Student: How does a nanobody grip a mostly helical site where greasy leucine, valine and methionine side chains lie among charged arginines and carboxylates? The target is a cytosolic protein from Granulibacter bethesdensis.

Target sequence: MMAGGHRSLATDLALIIRLESSTGEERVTIGRLQLLRLLALAGLDRTEAFSALTSARTRTVHISKERLHPVLLMARRRIETCQNEQAEKDQTE

Starting nanobody: QLQLVESGGGLVQAGGSMRLSCAASRNINGYMMGWHRQAPGKQRELVAKILDIFTSYADSVKGRFTISRDNTKNTVYLQMNSLKVEDTAVYYCAASPDGIRWDYWGQGTQVTVSS

Tutor: It has to cover nonpolar surface while leaving charged groups either water or a partner. All structures and binding outcomes here are computed, not measured. Numbering runs sequentially along each chain, with no antibody scheme, and each design is made from the best so far, the baseline.

Student: The binder's S56 in CDR2 grazes target L44 and E48, and its D98 in CDR3 grazes target M74, R78 and T81. What does S56Y/D98E do?

Tutor: Predicted binding is about level, so the baseline stays. Both new side chains still only brush the target, and the binder's G30 loses its backbone hydrogen bond to target R77. The extra size seems to find little to hold.

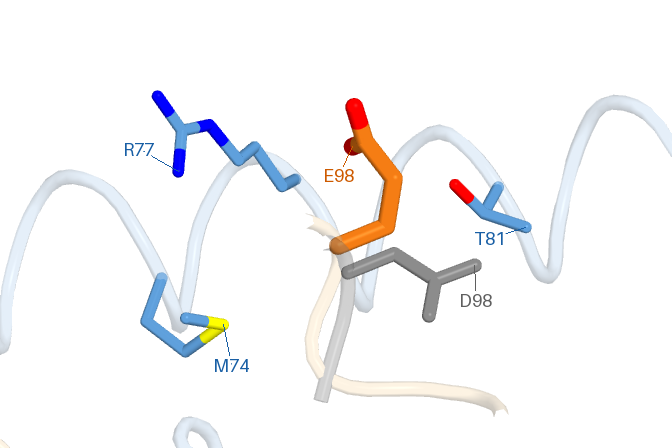
D98E is shown with target M74, R77 and T81, with the old side chain gray, the new one orange and target residues blue. Throughout, dashed lines are the polar contacts of just the one model drawn; a bond that most other predictions lack is treated as absent in the text.

Student: In CDR3, P97 makes a backbone hydrogen bond to target R77, and I100 rests against target R78 and T81. What about P97V/I100Y?

Tutor: That is a predicted gain, and both changes carry forward. V97 keeps the bond and adds packing against R77. Y100 hydrogen-bonds to the target's A40 backbone and lies against its L41, G43 and R78. The broader contact may outweigh a lost backbone bond from binder G99 to R78, but neither change can take the credit alone.

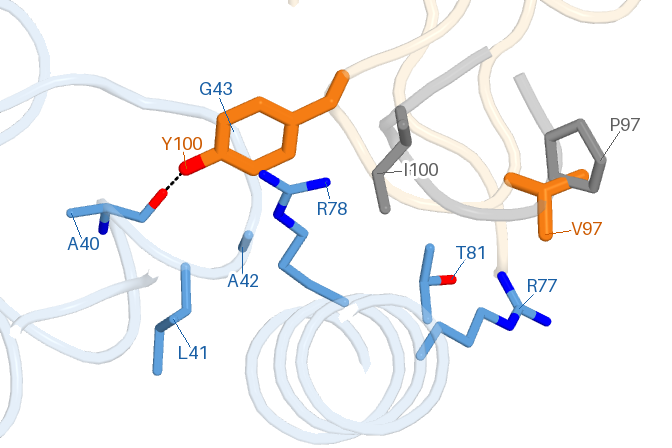
P97V/I100Y is shown with target A40, L41, G43, R77 and R78.

Student: G30 in CDR1 bonds through its backbone to target R77. How does G30D fare?

Tutor: The prediction hardly moves, and the baseline is kept. D30 retains that bond and touches target L73, while binder F54 and T55 pick up contacts, with no evident net benefit.

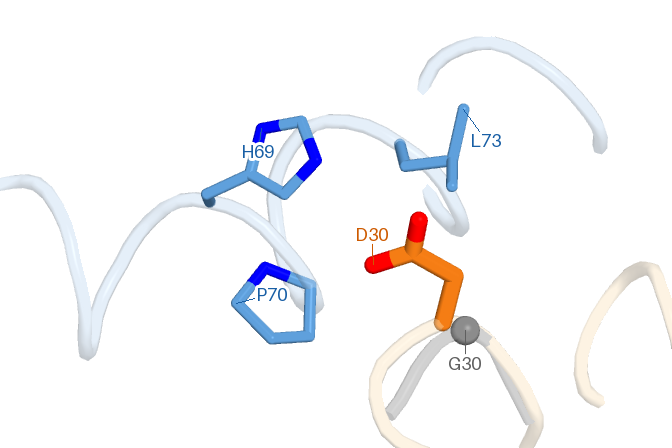
G30D is shown with target H69, P70 and L73.

Student: The binder's S56 now touches and hydrogen-bonds to target E48. And S56N?

Tutor: A gain is predicted, making this the baseline. N56 sits against target L44 and bonds to the target's D45 backbone, while binder F54 adds contact with target A49 and L53. The longer amide probably reaches backbone that serine cannot.

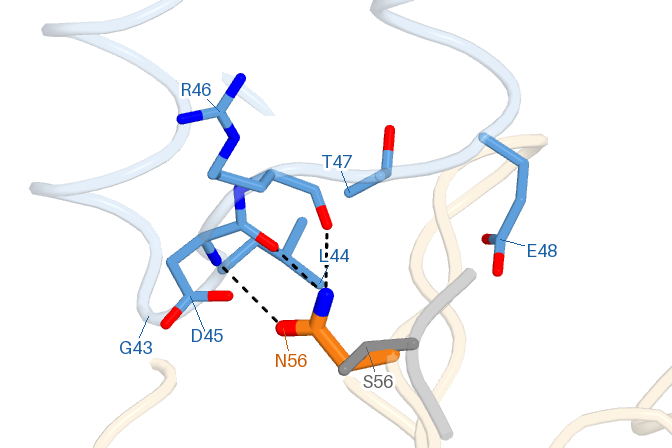
S56N is shown with target G43 through E48.

Student: With that asparagine against target L44 and D45, what follows from N56T?

Tutor: A predicted loss, so N56 stays. T56 only skims target L44, R46 and T47, and the D45 bond goes, although binder T55 gains a backbone bond to target E48. Threonine, like serine, may be too short.

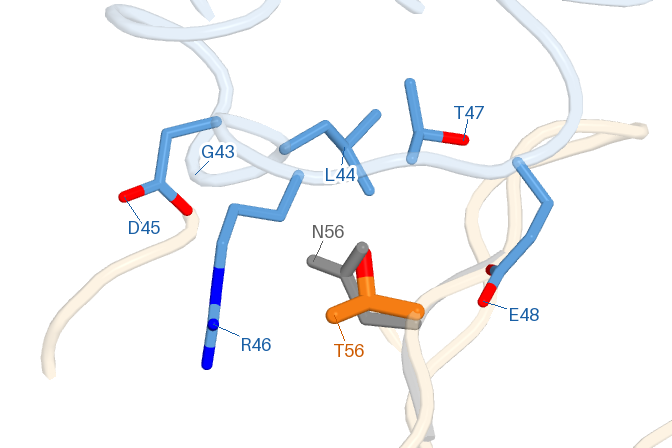
N56T is shown with target G43 through E48.

Student: In CDR2, L51 lies against target L44, P70, V71 and M74, and I53 against target A49 and R67. What does L51A/I53F give?

Tutor: It gives a large predicted loss. The binder shifts: A51 keeps only M74, F53 lands on target R78 and T81, and binder M32 leaves target G43 and L44. Either hollowing out the nonpolar contact or adding a bulky ring could unseat the loop.

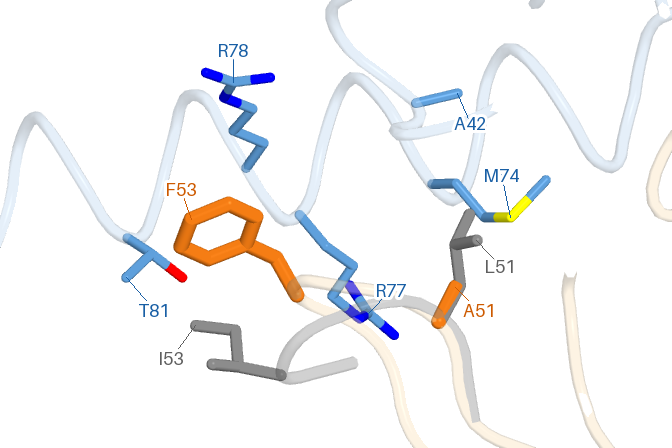
L51A/I53F is shown with target M74, R78 and T81, the old binder laid onto the new pose.

Student: T55 in CDR2 brushes target L44, T47 and E48, while binder Y100 engages target A40, G43 and R78. How about T55N/Y100L?

Tutor: The pair brings a predicted loss and is dropped. N55 remains peripheral. L100 meets target R78 and T81 and has no hydroxyl for the A40 bond, though binder G99 regains its bond to R78. Either change could be responsible.

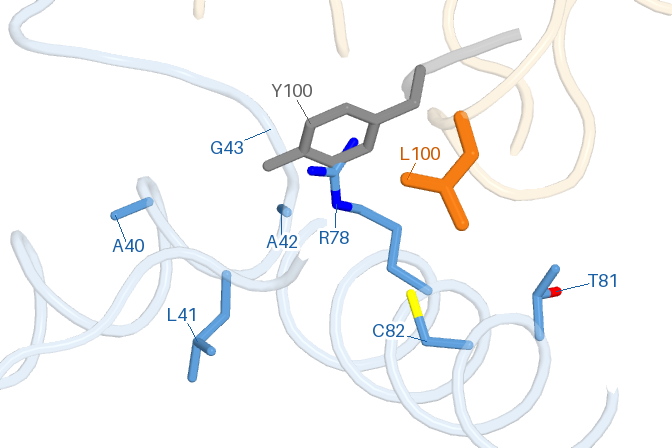
Y100L is shown with target A40, G43, R78 and T81.

Student: D52 in CDR2 touches target P70 and forms a salt bridge with target R67, and binder G30 still bonds to target R77. What happens with G30D/D52F?

Tutor: This design makes a predicted gain and becomes the baseline. F52 gives up the salt bridge but lies against R67 and P70, and D30 adds target L73. Other contacts rearrange, with binder N56 now bonding to target E48. Proline and arginine both offer surfaces that suit an aromatic ring, and an exposed salt bridge is often worth little. G30D alone is neutral on an earlier baseline, which points toward F52 without proving it.

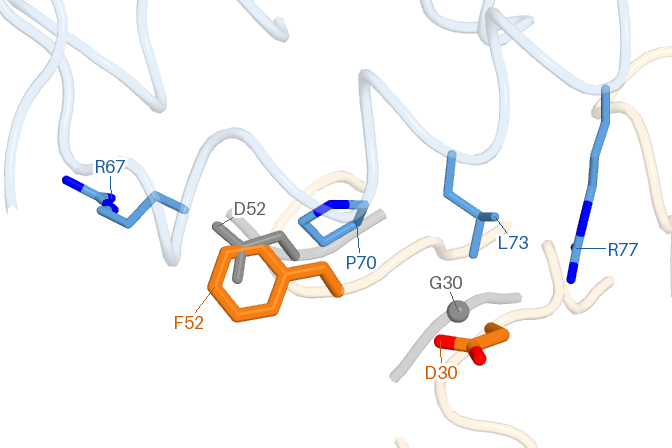
G30D/D52F is shown with target R67, P70, L73 and R77.

Student: M32 in CDR1 covers target G43 and L44. What comes of M32N?

Tutor: A large loss is predicted from this change alone. N32 merely grazes target M74, and binder L51 also loses L44. A short, polar amide probably cannot replace methionine's flexible, nonpolar reach over this patch.

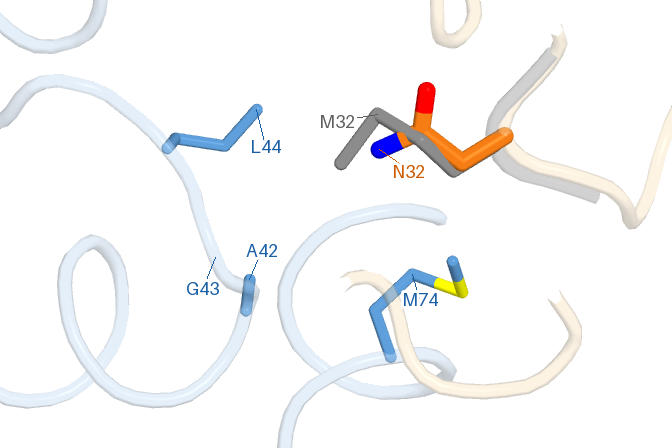
M32N is shown with target A42, G43, L44 and M74.

Student: The binder's Y100 bonds to the target's A40 backbone and contacts its L41, G43 and R78. What about Y100R?

Tutor: The predicted loss is large. R100 forms a salt bridge with target E85 but puts positive charge beside R78, and binder D98 loses its own salt bridge to R78. Repulsion and that broken pairing are the likely costs.

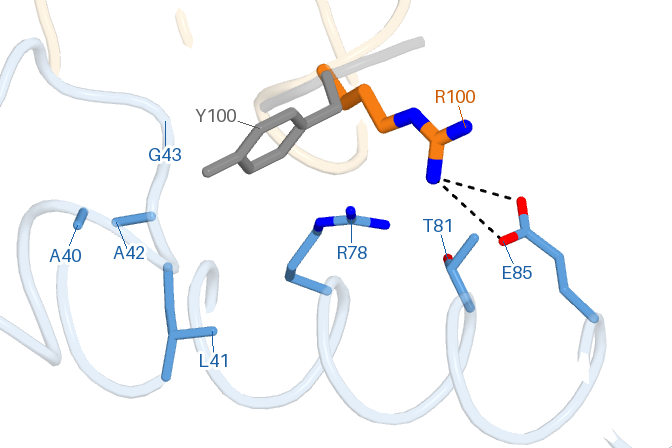
Y100R is shown with target A40, L41, G43, R78 and E85.

Student: And N56F/Y100E, which replaces that same tyrosine along with the asparagine bonded to target E48?

Tutor: It also comes out as a large predicted loss. F56 touches E48 without the hydrogen bond. E100 pairs with target R78 while binder D98 loses that pairing, so the new acid may simply displace an existing partner. The two changes' effects cannot be separated.

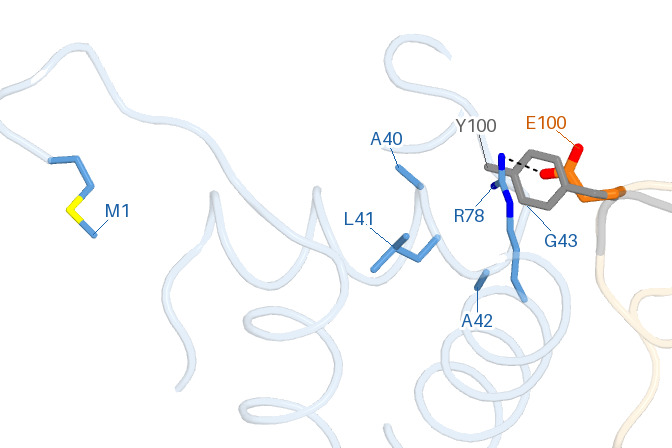
Y100E is shown with target A40, L41, G43 and R78.

Student: Binder L51 now sits on target L44, P70 and M74, with Y100 still spanning target A40, L41, G43 and R78. How does L51F/Y100D do?

Tutor: Predicted binding falls sharply. D100 makes a salt bridge to R78, but F51 misses L44, binder M32 leaves G43 and L44, and binder K49 loses its hydrogen bond to the G43 backbone. The ring may crowd this cluster, though the acid could contribute too.

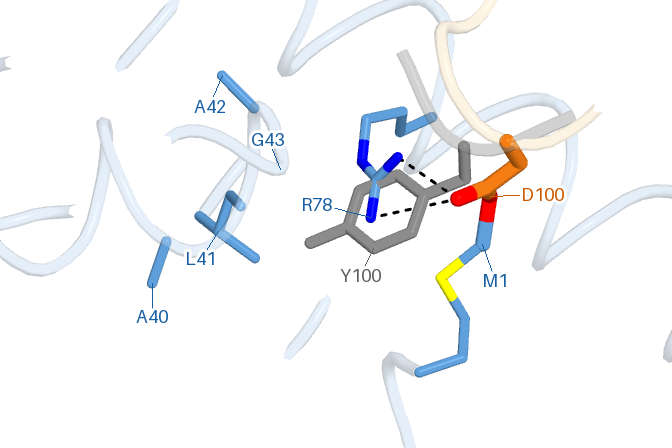
Y100D is shown with target A40, L41, G43 and R78.

Student: Binder I53 leans on target R67, and G99 in CDR3 lightly touches target A42, G43 and M74. What does I53M/G99L bring?

Tutor: A large predicted loss, with no reliable placement of the binder from which to read contacts. Leucine might not fit where glycine lets the loop approach closely, but that is conjecture, and I53M may matter as well.

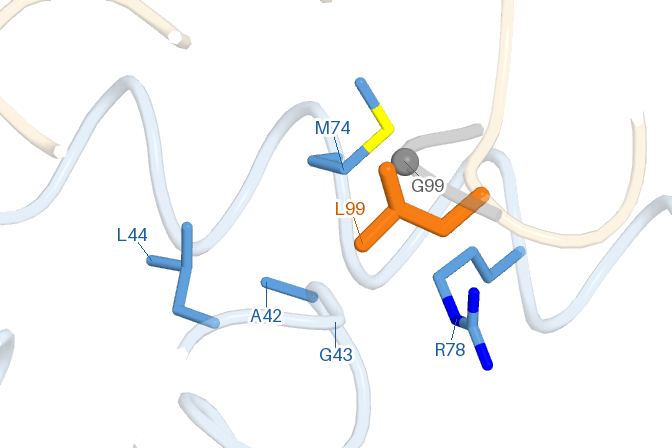
G99L is shown with target A42, G43, L44, M74 and R78.

Student: What of L51I/V97P? The leucine contacts target L44, P70 and M74, and the valine both touches and bonds to target R77.

Tutor: Together they cause a large predicted loss. I51 misses L44, P97 keeps only the backbone bond, and binder D98 loses its salt bridge to target R78. Both replacements are nonpolar, so shape or backbone rigidity is the likelier problem.

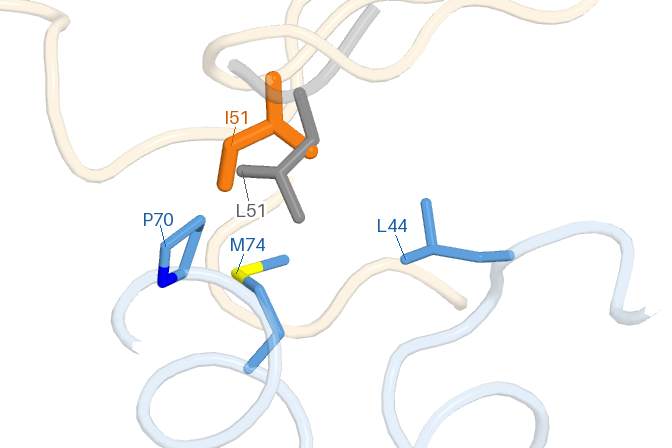
L51I is shown with target L44, P70 and M74.

Student: Binder N56 bonds to target E48, whereas R101 in CDR3 has no lasting contact. How does N56R/R101S turn out?

Tutor: The prediction is a large loss. R56 gives up the bond and sits near target R46, where like charges probably repel. S101 also finds no steady partner, although an indirect effect on CDR3 is possible, as binder V97 loses its packing against target R77.

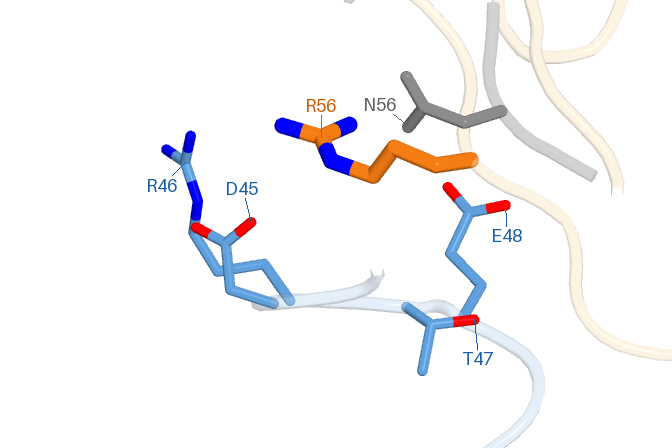
N56R is shown with target D45, R46, T47 and E48.

Student: F54 in CDR2 nestles among target L44, A49, A52, L53 and V71, while binder L51 covers target L44, P70 and M74. And L51V/F54R?

Tutor: That design shows a large predicted loss and no dependable bound structure. Putting a charge into so nonpolar a pocket is probably costly, and shortening the leucine may add to it.

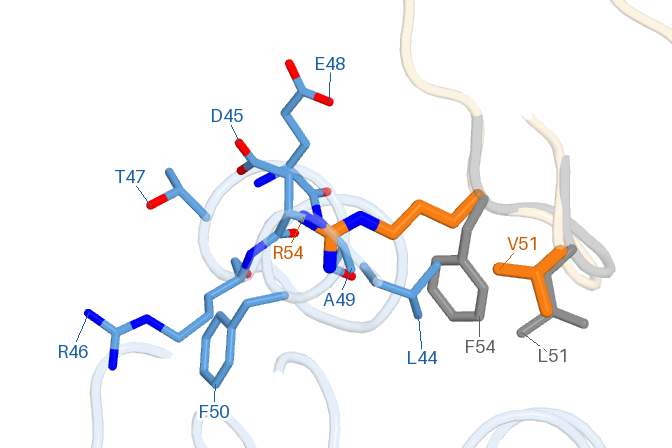
L51V/F54R is shown with target L44 through F50, the variant laid onto the earlier design's pose.

Student: What does Y100V do, given the tyrosine's contacts with target A40, L41, G43 and R78?

Tutor: Predicted binding is essentially unchanged, and the baseline keeps Y100. V100 touches only R78, and binder M32 loses G43. The tyrosine's ring and hydrogen bond therefore seem dispensable, so losing them is not enough to explain the other results at this position.

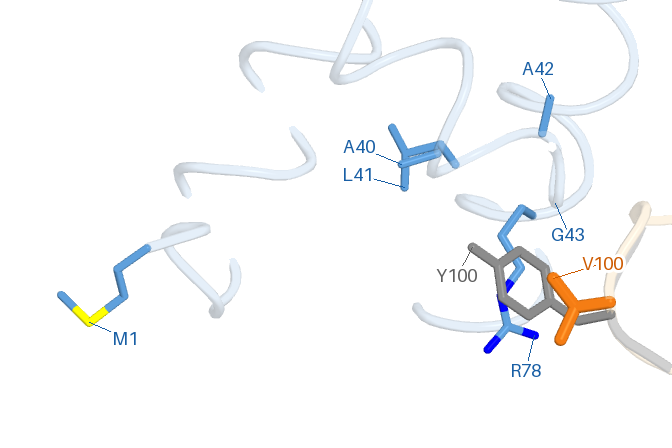
Y100V is shown with target A40, L41, G43 and R78.

Student: G99S/Y100W replaces that tyrosine and the glycine skimming target A42, G43 and M74. What is the result?

Tutor: A large loss is predicted. S99 and W100 hydrogen-bond to the target backbone at A42 and L41 respectively, and W100 keeps the tyrosine's packing partners, but binder M32 comes off target G43 and L44. The added bulk may pry that neighboring contact apart.

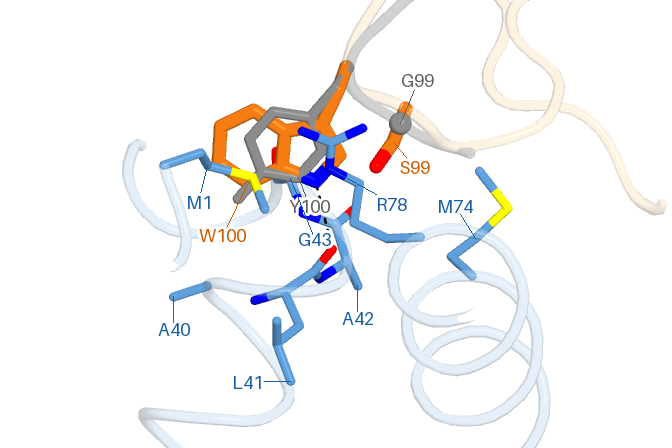
G99S/Y100W is shown with target L41, A42, G43, M74 and R78.

Student: Binder F54 fills the pocket of target L44, A49, A52, L53 and V71, and S96 in CDR3 grazes target M74. How about F54V/S96T?

Tutor: It is a predicted loss. V54 keeps target L44, A49 and L53 but no longer reaches the other two, while T96 still just brushes M74. An underfilled pocket is plausible, though the valine is not tested alone.

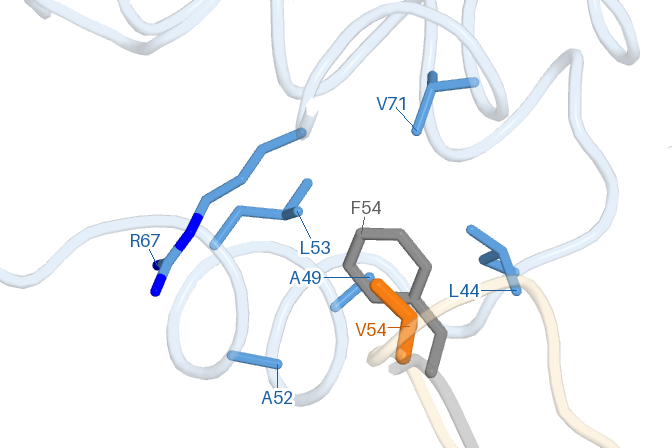
F54V is shown with target L44, A49, A52, L53 and V71.

Student: Which design comes out best overall?

Tutor: The one carrying G30D/D52F/S56N/P97V/I100Y, a large predicted gain over the start, with a confidently modelled interface.

Final sequence: QLQLVESGGGLVQAGGSMRLSCAASRNINDYMMGWHRQAPGKQRELVAKILFIFTNYADSVKGRFTISRDNTKNTVYLQMNSLKVEDTAVYYCAASVDGYRWDYWGQGTQVTVSS

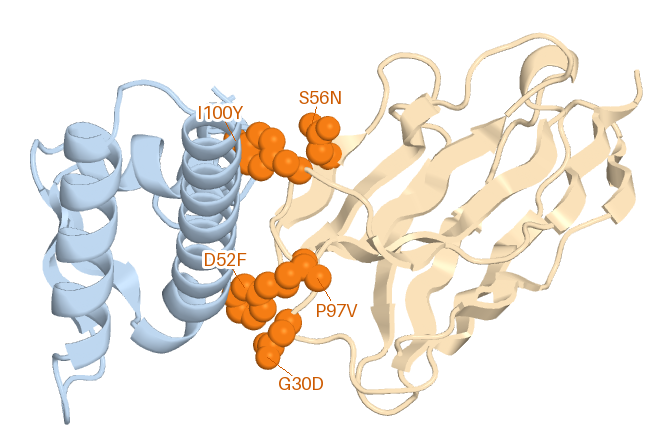
The final complex is shown with the target pale blue, the binder pale orange and side chains that differ from the start as orange spheres.

Student: So what does this target want from a binder?

Tutor: The predictions favor a closely fitted nonpolar core around target L44: methionine at binder position 32, leucine at 51 and phenylalanine at 54. Of these, only M32 is tested alone. Beside them, an aromatic ring at 52 appears to suit target R67 and P70, with binder I53 also against R67.

Around that core, they favor asparagine at 56 over serine or threonine, to hydrogen-bond near target D45 and E48. The best model also has binder K49 bonded to the target's G43 backbone, V97 against target R77 and D98 paired with target R78. Binder position 100 accepts tyrosine or valine, both uncharged.

They argue against a short polar residue at 32 and positive charge at 100. With less certainty, because the changes come in pairs, they also disfavor acids at 100, arginine at 54 or 56, reshaping L51 and enlarging G99. A new salt bridge or hydrogen bond is not expected to help if the core loses its hold on target L44.